Researcher: A phenylalanine ends the target's chain, placing an aromatic ring in a site that also offers leucines and acidic side chains. The target is a MazG-like nucleotide pyrophosphohydrolase from unclassified Caudoviricetes.

Its sequence is: MAVNFSTDDILDLRDLAETAREASAILEDDEQDESEKEDAKETLEALASMLSDMGYSVEALEEDAVADELQSIGNNYECTLIAESHFQSYCEELCEDLGYLPKDLPAFLSNNINWSGVADDLKDDYNEVELDGETYFIRSF

The starting minibinder, 74 residues long, is: QLFENLTPEERIALIIKTREQIAKVKDLIADAIEEIEEAEERGASEEEQERNRERFLRLRDHLDYKIKKLEKLL

Here is the predicted structure of the unmutated complex.
């Protein structure tokens, strides 16, 4: 298994920055075998490709370039990646959190909300990125 | 893209609305923090504590988004 970031529905760019730092440390460690170094290289290349989807061009294997960019974006702009398969559930939970649904909404109404339509409308605020073959959404900044 | 081609009147209205939304989200965040503290005090299940943290994080992320939206409008 060359690259395995997480199967979590929600990822944080700052956690991915730590993953990138760990991968860079492996590449610099003469005691790591070639398989571990190849996995680390693929990790950095996957993260650099994701950054490219976001409009950031970094050299994947340049020392700390990937990690520093992920950390900077997560600290200063936006840190949360939402898996495509979870995006509708995320939107439902956010609408509830924000109080957009009346507390006494009867079940026959709440159960018939067009949540896929709500999610489609909310996607306008997000960019689509790919990480390790999985699609994620991150808010546009 | 979001704010392209707004008239001055539309821009002012959106600024006012965004400020109101920010104030409301700040209140919701305060409520979420209180809920986290209360759940910890009564020994709530790990599942409830995780849901509370997730709610707080969604609200915080939404506040950051609204603040950035306001900055672009100003």
């Amino acid at each position: 298994m060359a690259v395995n970031f997480s199967t979590d529905d929600i990822l944080d760019l700052r956690d991915l920055a730590e993953t990138a730092r760990e991968a860079s440390a492996i590449l610099e460690d003469d005691e790591q075998d070639e398989s571990e170094k190849e996995d680390a290289k693929e990790t950095l290349e996957a993260l650099a490709s994701m950054l490219s989807d976001m409009g950031y061009s970094v050299e994947a294997l340049e020392e700390d370039a990937v990690a520093d960019e992920l950390q900077s974006i997560g600290n200063n702009y936006e840190c949360t990646l939402i898996a495509e398969s979870h995006f509708q559930s995320y939107c439902e939970e956010l609408c509830e959190d924000l109080g957009y649904l009346p507390k006494d909404l009867p079940a026959f109404l709440s159960n018939n909300i067009n949540w896929s339509g709500v999610a489609d409308d909310l996607k306008d605020d997000y960019n689509e990125v790919e990480l390790d073959g999985e699609t994620y959404f991150i808010r546009s900044f | 893209q979001l704010f392209e081609n707004l008239t001055p009147e539309e821009r002012i209205a959106l600024i006012i609305k965004t400020r109101e939304q920010i104030a409301k989200v700040k209140d919701l965040i305060a409520d979420a923090i209180e809920e986290i503290e209360e759940a910890e005090e009564r020994g709530a299940s790990e599942e409830e504590q995780e849901r509370n943290r997730e709610r707080f994080l969604r609200l915080r992320d939404h506040l950051d988004y609204k603040i950035k939206k306001l900055e672009k409008l100003l």

Modeller: Every structure and effect on binding here comes from computation rather than experiment. Each mutant is compared with the parent, the best design up to that point.

Researcher: What does R60K/H62Y/Y65V do in the binder's second helix?

Modeller: The starting design has no reliable docking position, so the old residues have no assignable contacts. The mutant ranks worse. It also lacks a dependable placement, leaving the drop unexplained.

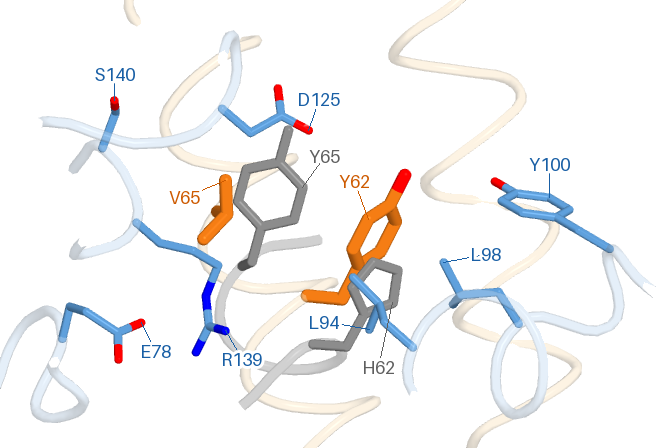
H62Y and Y65V with target residues including L94, L98, D125 and R139, with old side chains gray, new ones orange and the target's blue. Here and below, any dashes link polar atoms that lie close in one sampled model; the discussion ignores those that don't recur across predictions.

Researcher: And E4K/D61T, which removes acids from the opening loop and second helix?

Modeller: Neither acid has known partners in the parent. This is a poorer predicted binder, and its position on the target is too uncertain to suggest why.

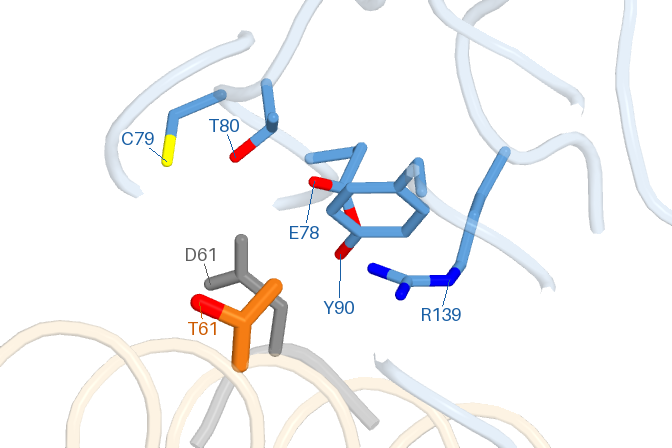
D61T with target residues E78, C79, T80, Y90 and R139.

Researcher: How about L59Y/Y65F/K72R, all in the second helix?

Modeller: The old contacts are again unknown, and the mutant ranks worse. Adding a ring at 59, removing a hydroxyl at 65 and exchanging bases at 72 produces no convincing complex.

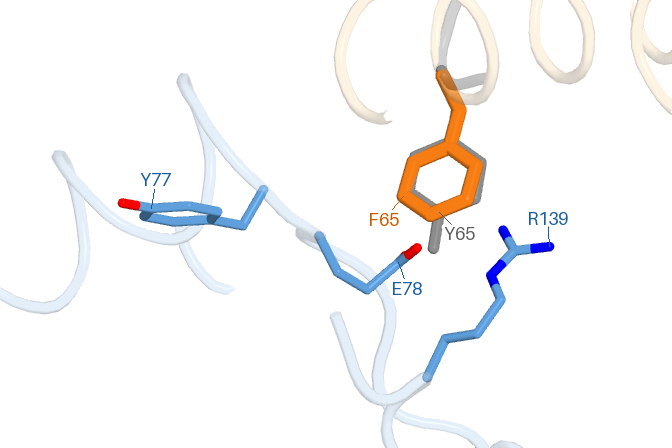
Y65F with target Y77, E78 and R139, the parent overlaid on the mutant's pose.

Researcher: What comes of L28F/Y65T/K68P?

Modeller: Binder L28 is in the first helix and the others are in the second, all without defined partners. The result is a poorer predicted binder, still not reliably docked. Proline may disturb the helix, but its effect is not isolated.

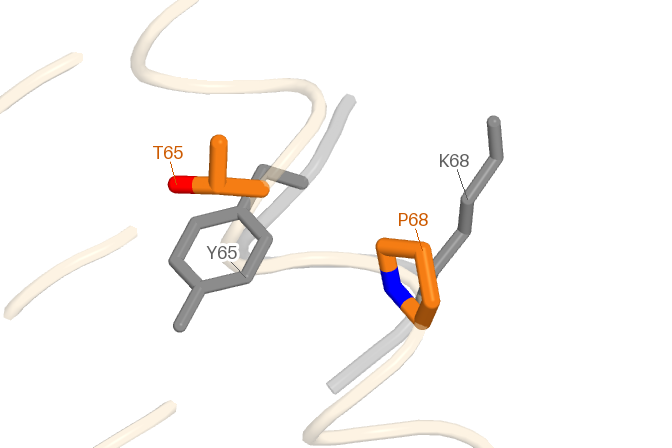
Y65T and K68P, the parent overlaid on the mutant's pose, with no target residue near enough to draw.

Researcher: What about L2K/H62Y?

Modeller: Neither L2 in the binder's opening loop nor H62 in its second helix has established contacts. This mutant ranks better and becomes the parent. It docks credibly, with Y62 against the target's helical L94 and L98, and K2 grazing target D124 and D125. The larger ring plausibly covers those leucines better, while lysine suits the acids. H62Y also appears in an earlier, poorer mutant, so its companions matter and neither substitution earns sole credit.

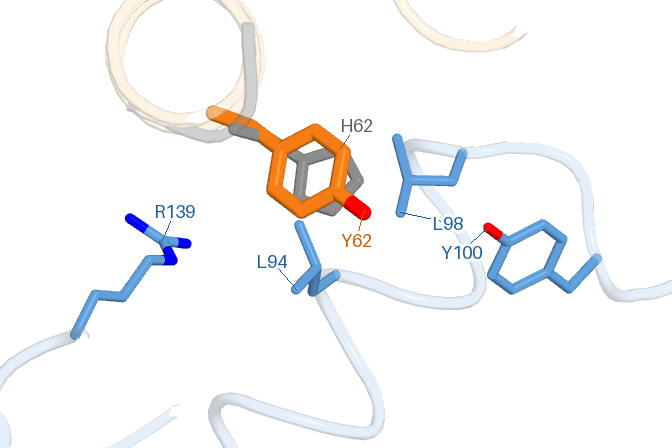
H62Y with target L94, L98, Y100 and R139.

Researcher: How does R58W/L59N fare in the second helix?

Modeller: Binder R58 lies against target Y90 and E93 and forms salt bridges with E93 and D97, while binder L59 rests on that same D97. The mutant ranks far worse and loses its defined placement. Tryptophan cannot replace the charge pairing and asparagine offers less nonpolar surface, so either could contribute.

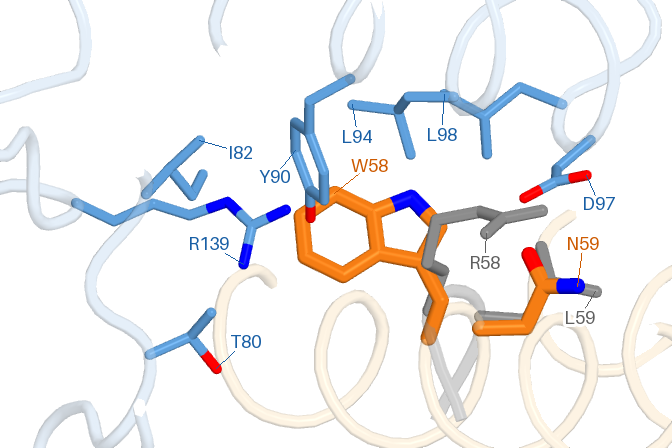
R58W and L59N overlaid on the parent's pose, with target residues including Y90, L94, D97 and L98.

Researcher: And L59H/Y65D, along the same helix?

Modeller: In the parent, L59 meets target D97 and Y65 leans on R139 in a target strand. This is a far poorer predicted binder, with no trustworthy docking. Aspartate might seem suited to the arginine, but it removes a broad ring and adds negative charge near an acidic target. Histidine may also pack less well than leucine.

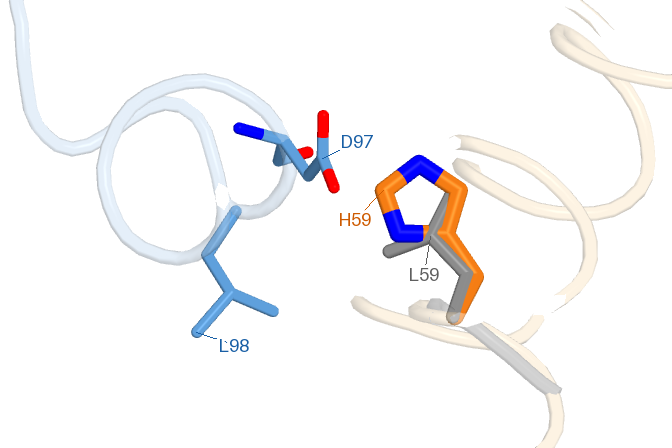
L59H overlaid on the parent's pose, with target D97 and L98.

Researcher: What happens with E4K/V25T?

Modeller: Binder E4 has no persistent partner, and V25 in the first helix only brushes target L98. The mutant ranks about the same, so the parent stays. T25 keeps that light touch, as its similar shape would suggest. Elsewhere, binder K68 gains packing against the target's terminal F141, while binder K68 and K72 lose hydrogen bonds to the backbones of target N76 and F141, respectively. These shifts may cancel.

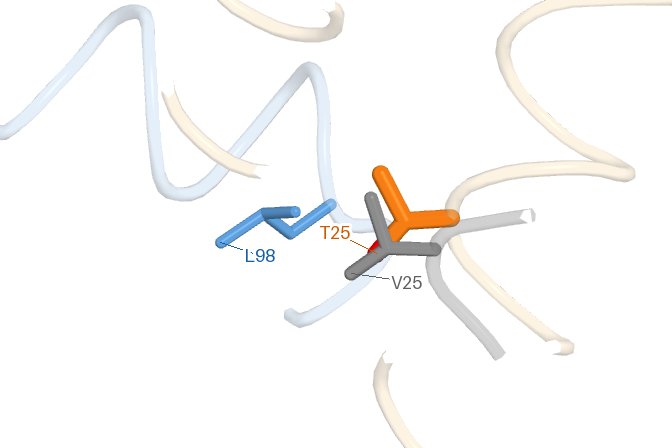
V25T with target L98.

Researcher: What does L28R/Y62V/K72V do?

Modeller: Binder L28 contacts target L98, Y62 covers target L94 and L98, and K72 hydrogen-bonds to the backbone of target F141. The mutant ranks far worse, and no clear complex emerges. Putting a charge beside the leucines while shrinking their aromatic cover probably spoils the hydrophobic patch, although losing the lysine could contribute.

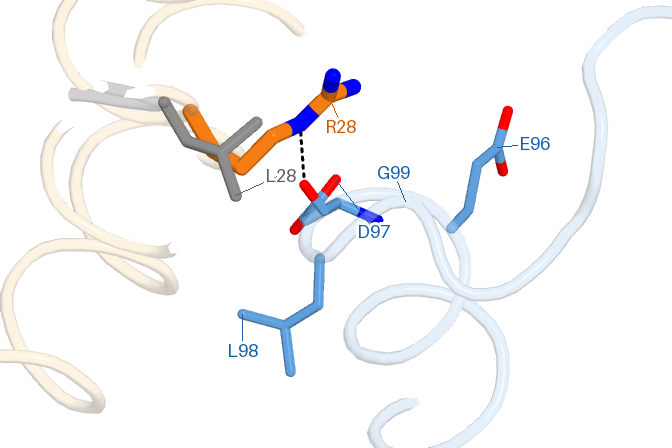
L28R with target E96, D97, L98 and G99.

Researcher: How about K2H/R58Y?

Modeller: Binder K2 skims target D124 and D125, whereas R58 pairs with target E93 and D97. The outcome is a far poorer predicted binder whose position is unresolved. Losing the arginine is the likelier cause, since tyrosine, like tryptophan, supplies bulk without positive charge.

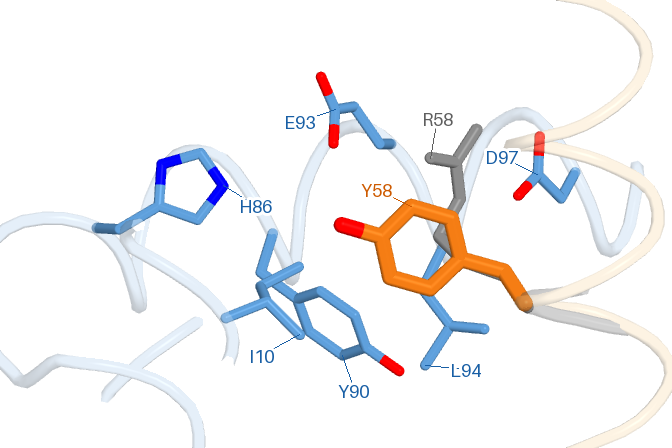
R58Y overlaid on the parent's pose, with target residues including Y90, E93, L94 and D97.

Researcher: And R55A/L59F/K68R, in the second helix?

Modeller: Binder R55 and L59 both press against target D97. Binder K68 lies along target Y77 and hydrogen-bonds to the target backbone at N76 and Y77. This mutant ranks far worse and cannot be placed reliably. Trimming one side chain and enlarging another may upset the fit around the aspartate, but the substitutions cannot be separated.

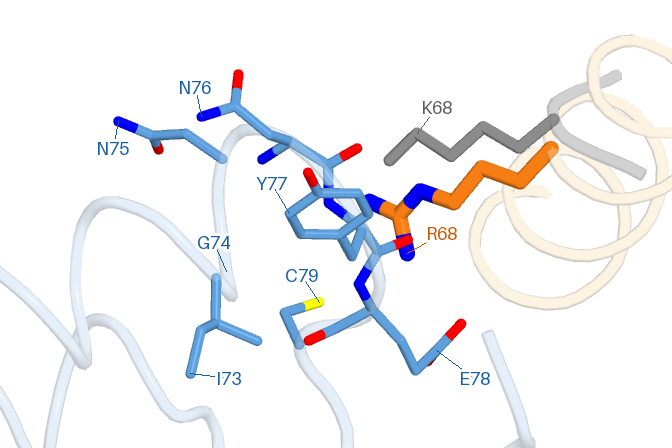
K68R overlaid on the parent's pose, with target residues including N76, Y77 and E78.

Researcher: What about K69M alone?

Modeller: K69, in the binder's second helix, makes no lasting contact. The mutant is a better predicted binder and is carried forward. M69 only grazes target F141, but binder K2, Y65 and K68 all gain packing against that ring, while K72 loses its hydrogen bond to the F141 backbone. The gain belongs to this substitution, perhaps because an uncharged, flexible side chain helps the phenylalanine settle among its neighbours.

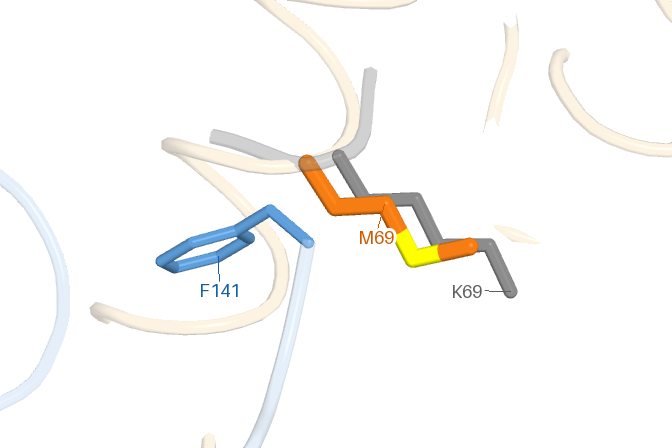
K69M with target F141.

Researcher: How does R55K/D64R/K68G compare?

Modeller: In the parent's second helix, R55 now forms a salt bridge with target D97, D64 has no regular partner, and K68 contacts target Y77 and F141. The ranking is essentially unchanged, and the parent is kept. K55 touches target D97 without the bridge, and G68 scarcely reaches target F141. R64 hydrogen-bonds to the backbone of target G74 but approaches the target's positive R14. The new bond may offset the losses.

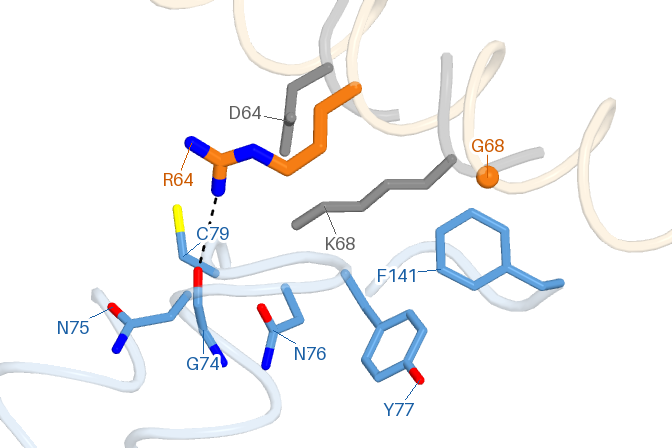
D64R and K68G with target residues including G74, N76, Y77 and F141.

Researcher: What follows from F3R/R55M/R58Q?

Modeller: F3 in the binder's loop has no stable contact, while R55 pairs with target D97, and R58 with target E93 and D97. The mutant ranks far worse, with no dependable docking. Neutralizing both arginines probably removes the attraction to this acidic helix, consistent with the other mutants that replace R58.

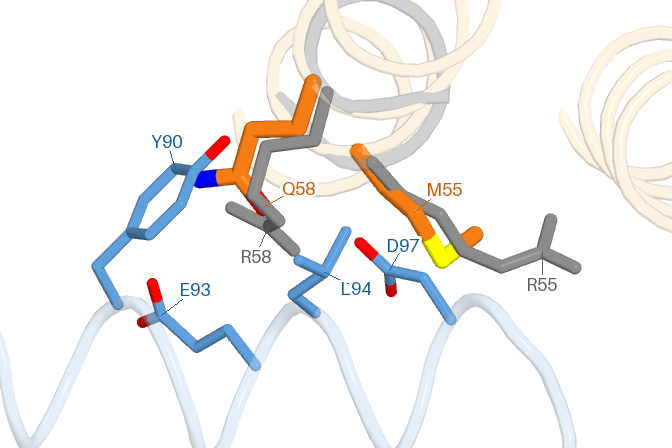
R58Q and R55M overlaid on the parent's pose, with target Y90, E93, L94 and D97.

Researcher: And K24N/I29V/Y62F?

Modeller: K24 and I29 in the binder's first helix have no sustained target contacts, and Y62 sits on target L94 and L98. This ranks better and becomes the parent. F62 keeps both leucines, while N24 and V29 remain unengaged. The hydroxyl appears dispensable and a plain ring may suit the nonpolar patch better, though the other substitutions could act indirectly.

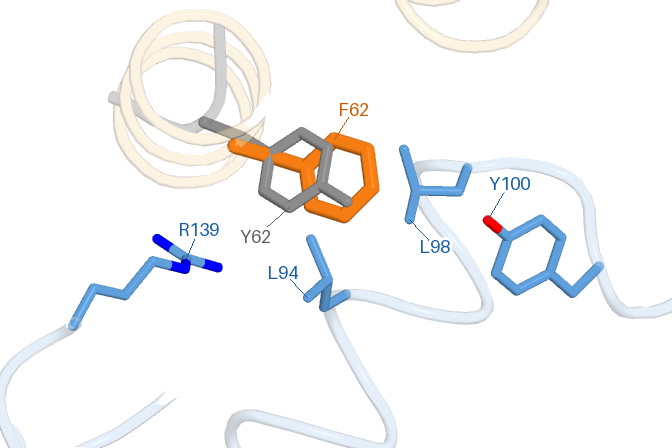
Y62F with target L94, L98, Y100 and R139.

Researcher: What does E35A do?

Modeller: E35, in the binder's first helix, does not engage the target consistently. The mutant ranks about level with the parent and is not kept. Alanine finds no partner either, suggesting that this charge matters little to the interface.

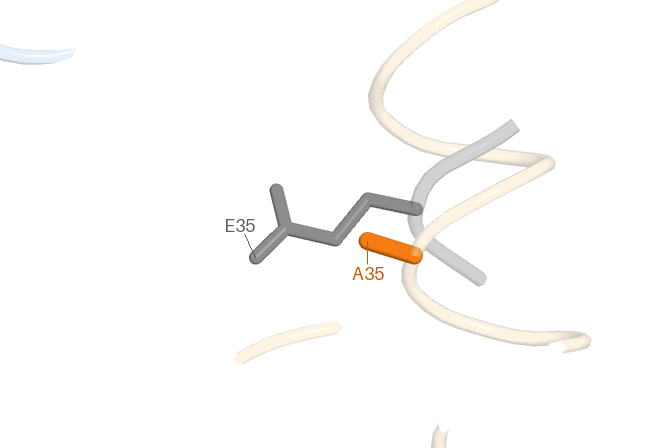
E35A, with no target residue near enough to draw.

Researcher: How about Q1S, at the start of the binder's loop?

Modeller: Q1 lightly touches target F141. The mutant is a comparable predicted binder, so the parent stands. Serine gives up that contact, which apparently contributes little.

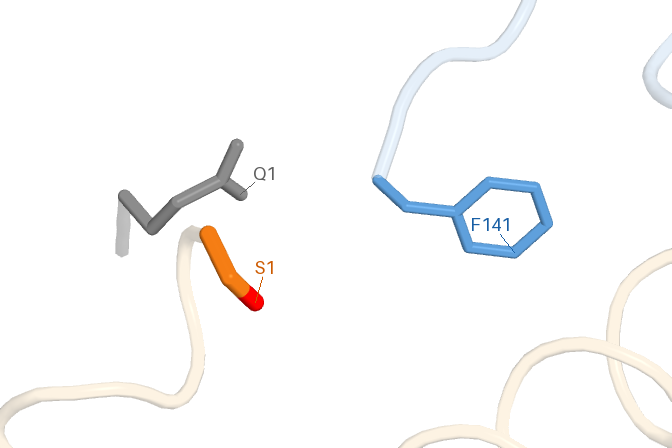
Q1S with target F141.

Researcher: And V25A/L57F?

Modeller: Binder V25 brushes target L98, and L57 in the second helix has no regular target partner. The mutant ranks better and replaces the parent. Neither A25 nor F57 holds a target contact, so the contacts do not explain the gain. Altered packing within the binder is one possibility.

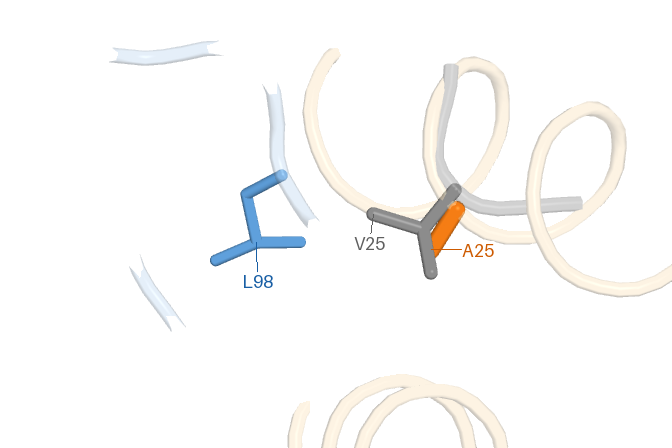
V25A with target L98.

Researcher: Which design is best overall?

Modeller: The one carrying L2K/K24N/V25A/I29V/L57F/H62F/K69M. It ranks far better than the start and has a confidently predicted interface.

Its sequence is: QKFENLTPEERIALIIKTREQIANAKDLVADAIEEIEEAEERGASEEEQERNRERFFRLRDFLDYKIKMLEKLL

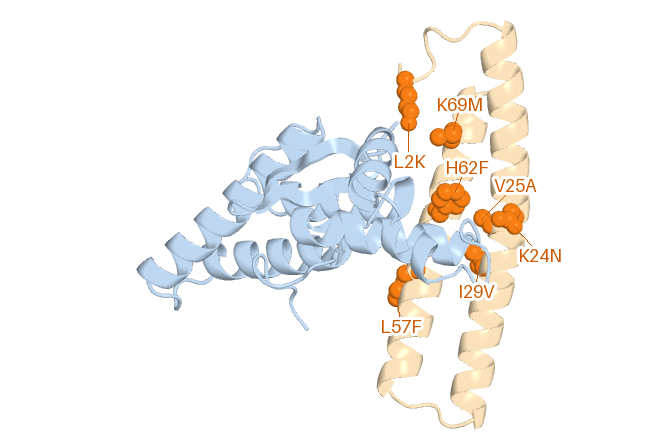
The whole final complex, with the target pale blue, the binder pale orange and side chains that differ from the start as orange spheres.

Researcher: What does this target want from a binder?

Modeller: The predictions favor a helix that puts positive charge beside a hydrophobic patch. Binder R58 forms salt bridges with target E93 and D97, and binder R55 also pairs with that aspartate. Next to them, a ring at binder position 62, phenylalanine in the best design, covers target L94 and L98, with binder L28 and L59 also closing around the latter.

Farther along, they favor side chains that surround target F141. Binder K2, Y65, K68 and K72 all lie against it, and methionine is preferred to lysine at 69. Binder Y65 also rests on target D125 and R139 and hydrogen-bonds to target D125 and the S140 backbone, which suits a ring with a polar tip. Binder K68 bonds to the backbone of target Y77, though one mutant loses this lysine without a net cost. Binder D61 bonds to target T80 but sits near target E78, and binder R60 lies near target R14, leaving like-charge pairs whose cost is unknown.

The predictions disfavor mutants that neutralize binder position 58, replace L59 or Y65, or put a charge at 28 while shrinking 62. Those warnings all come from combined substitutions, so they argue for preserving the arginines, leucines and aromatic rings together as one face.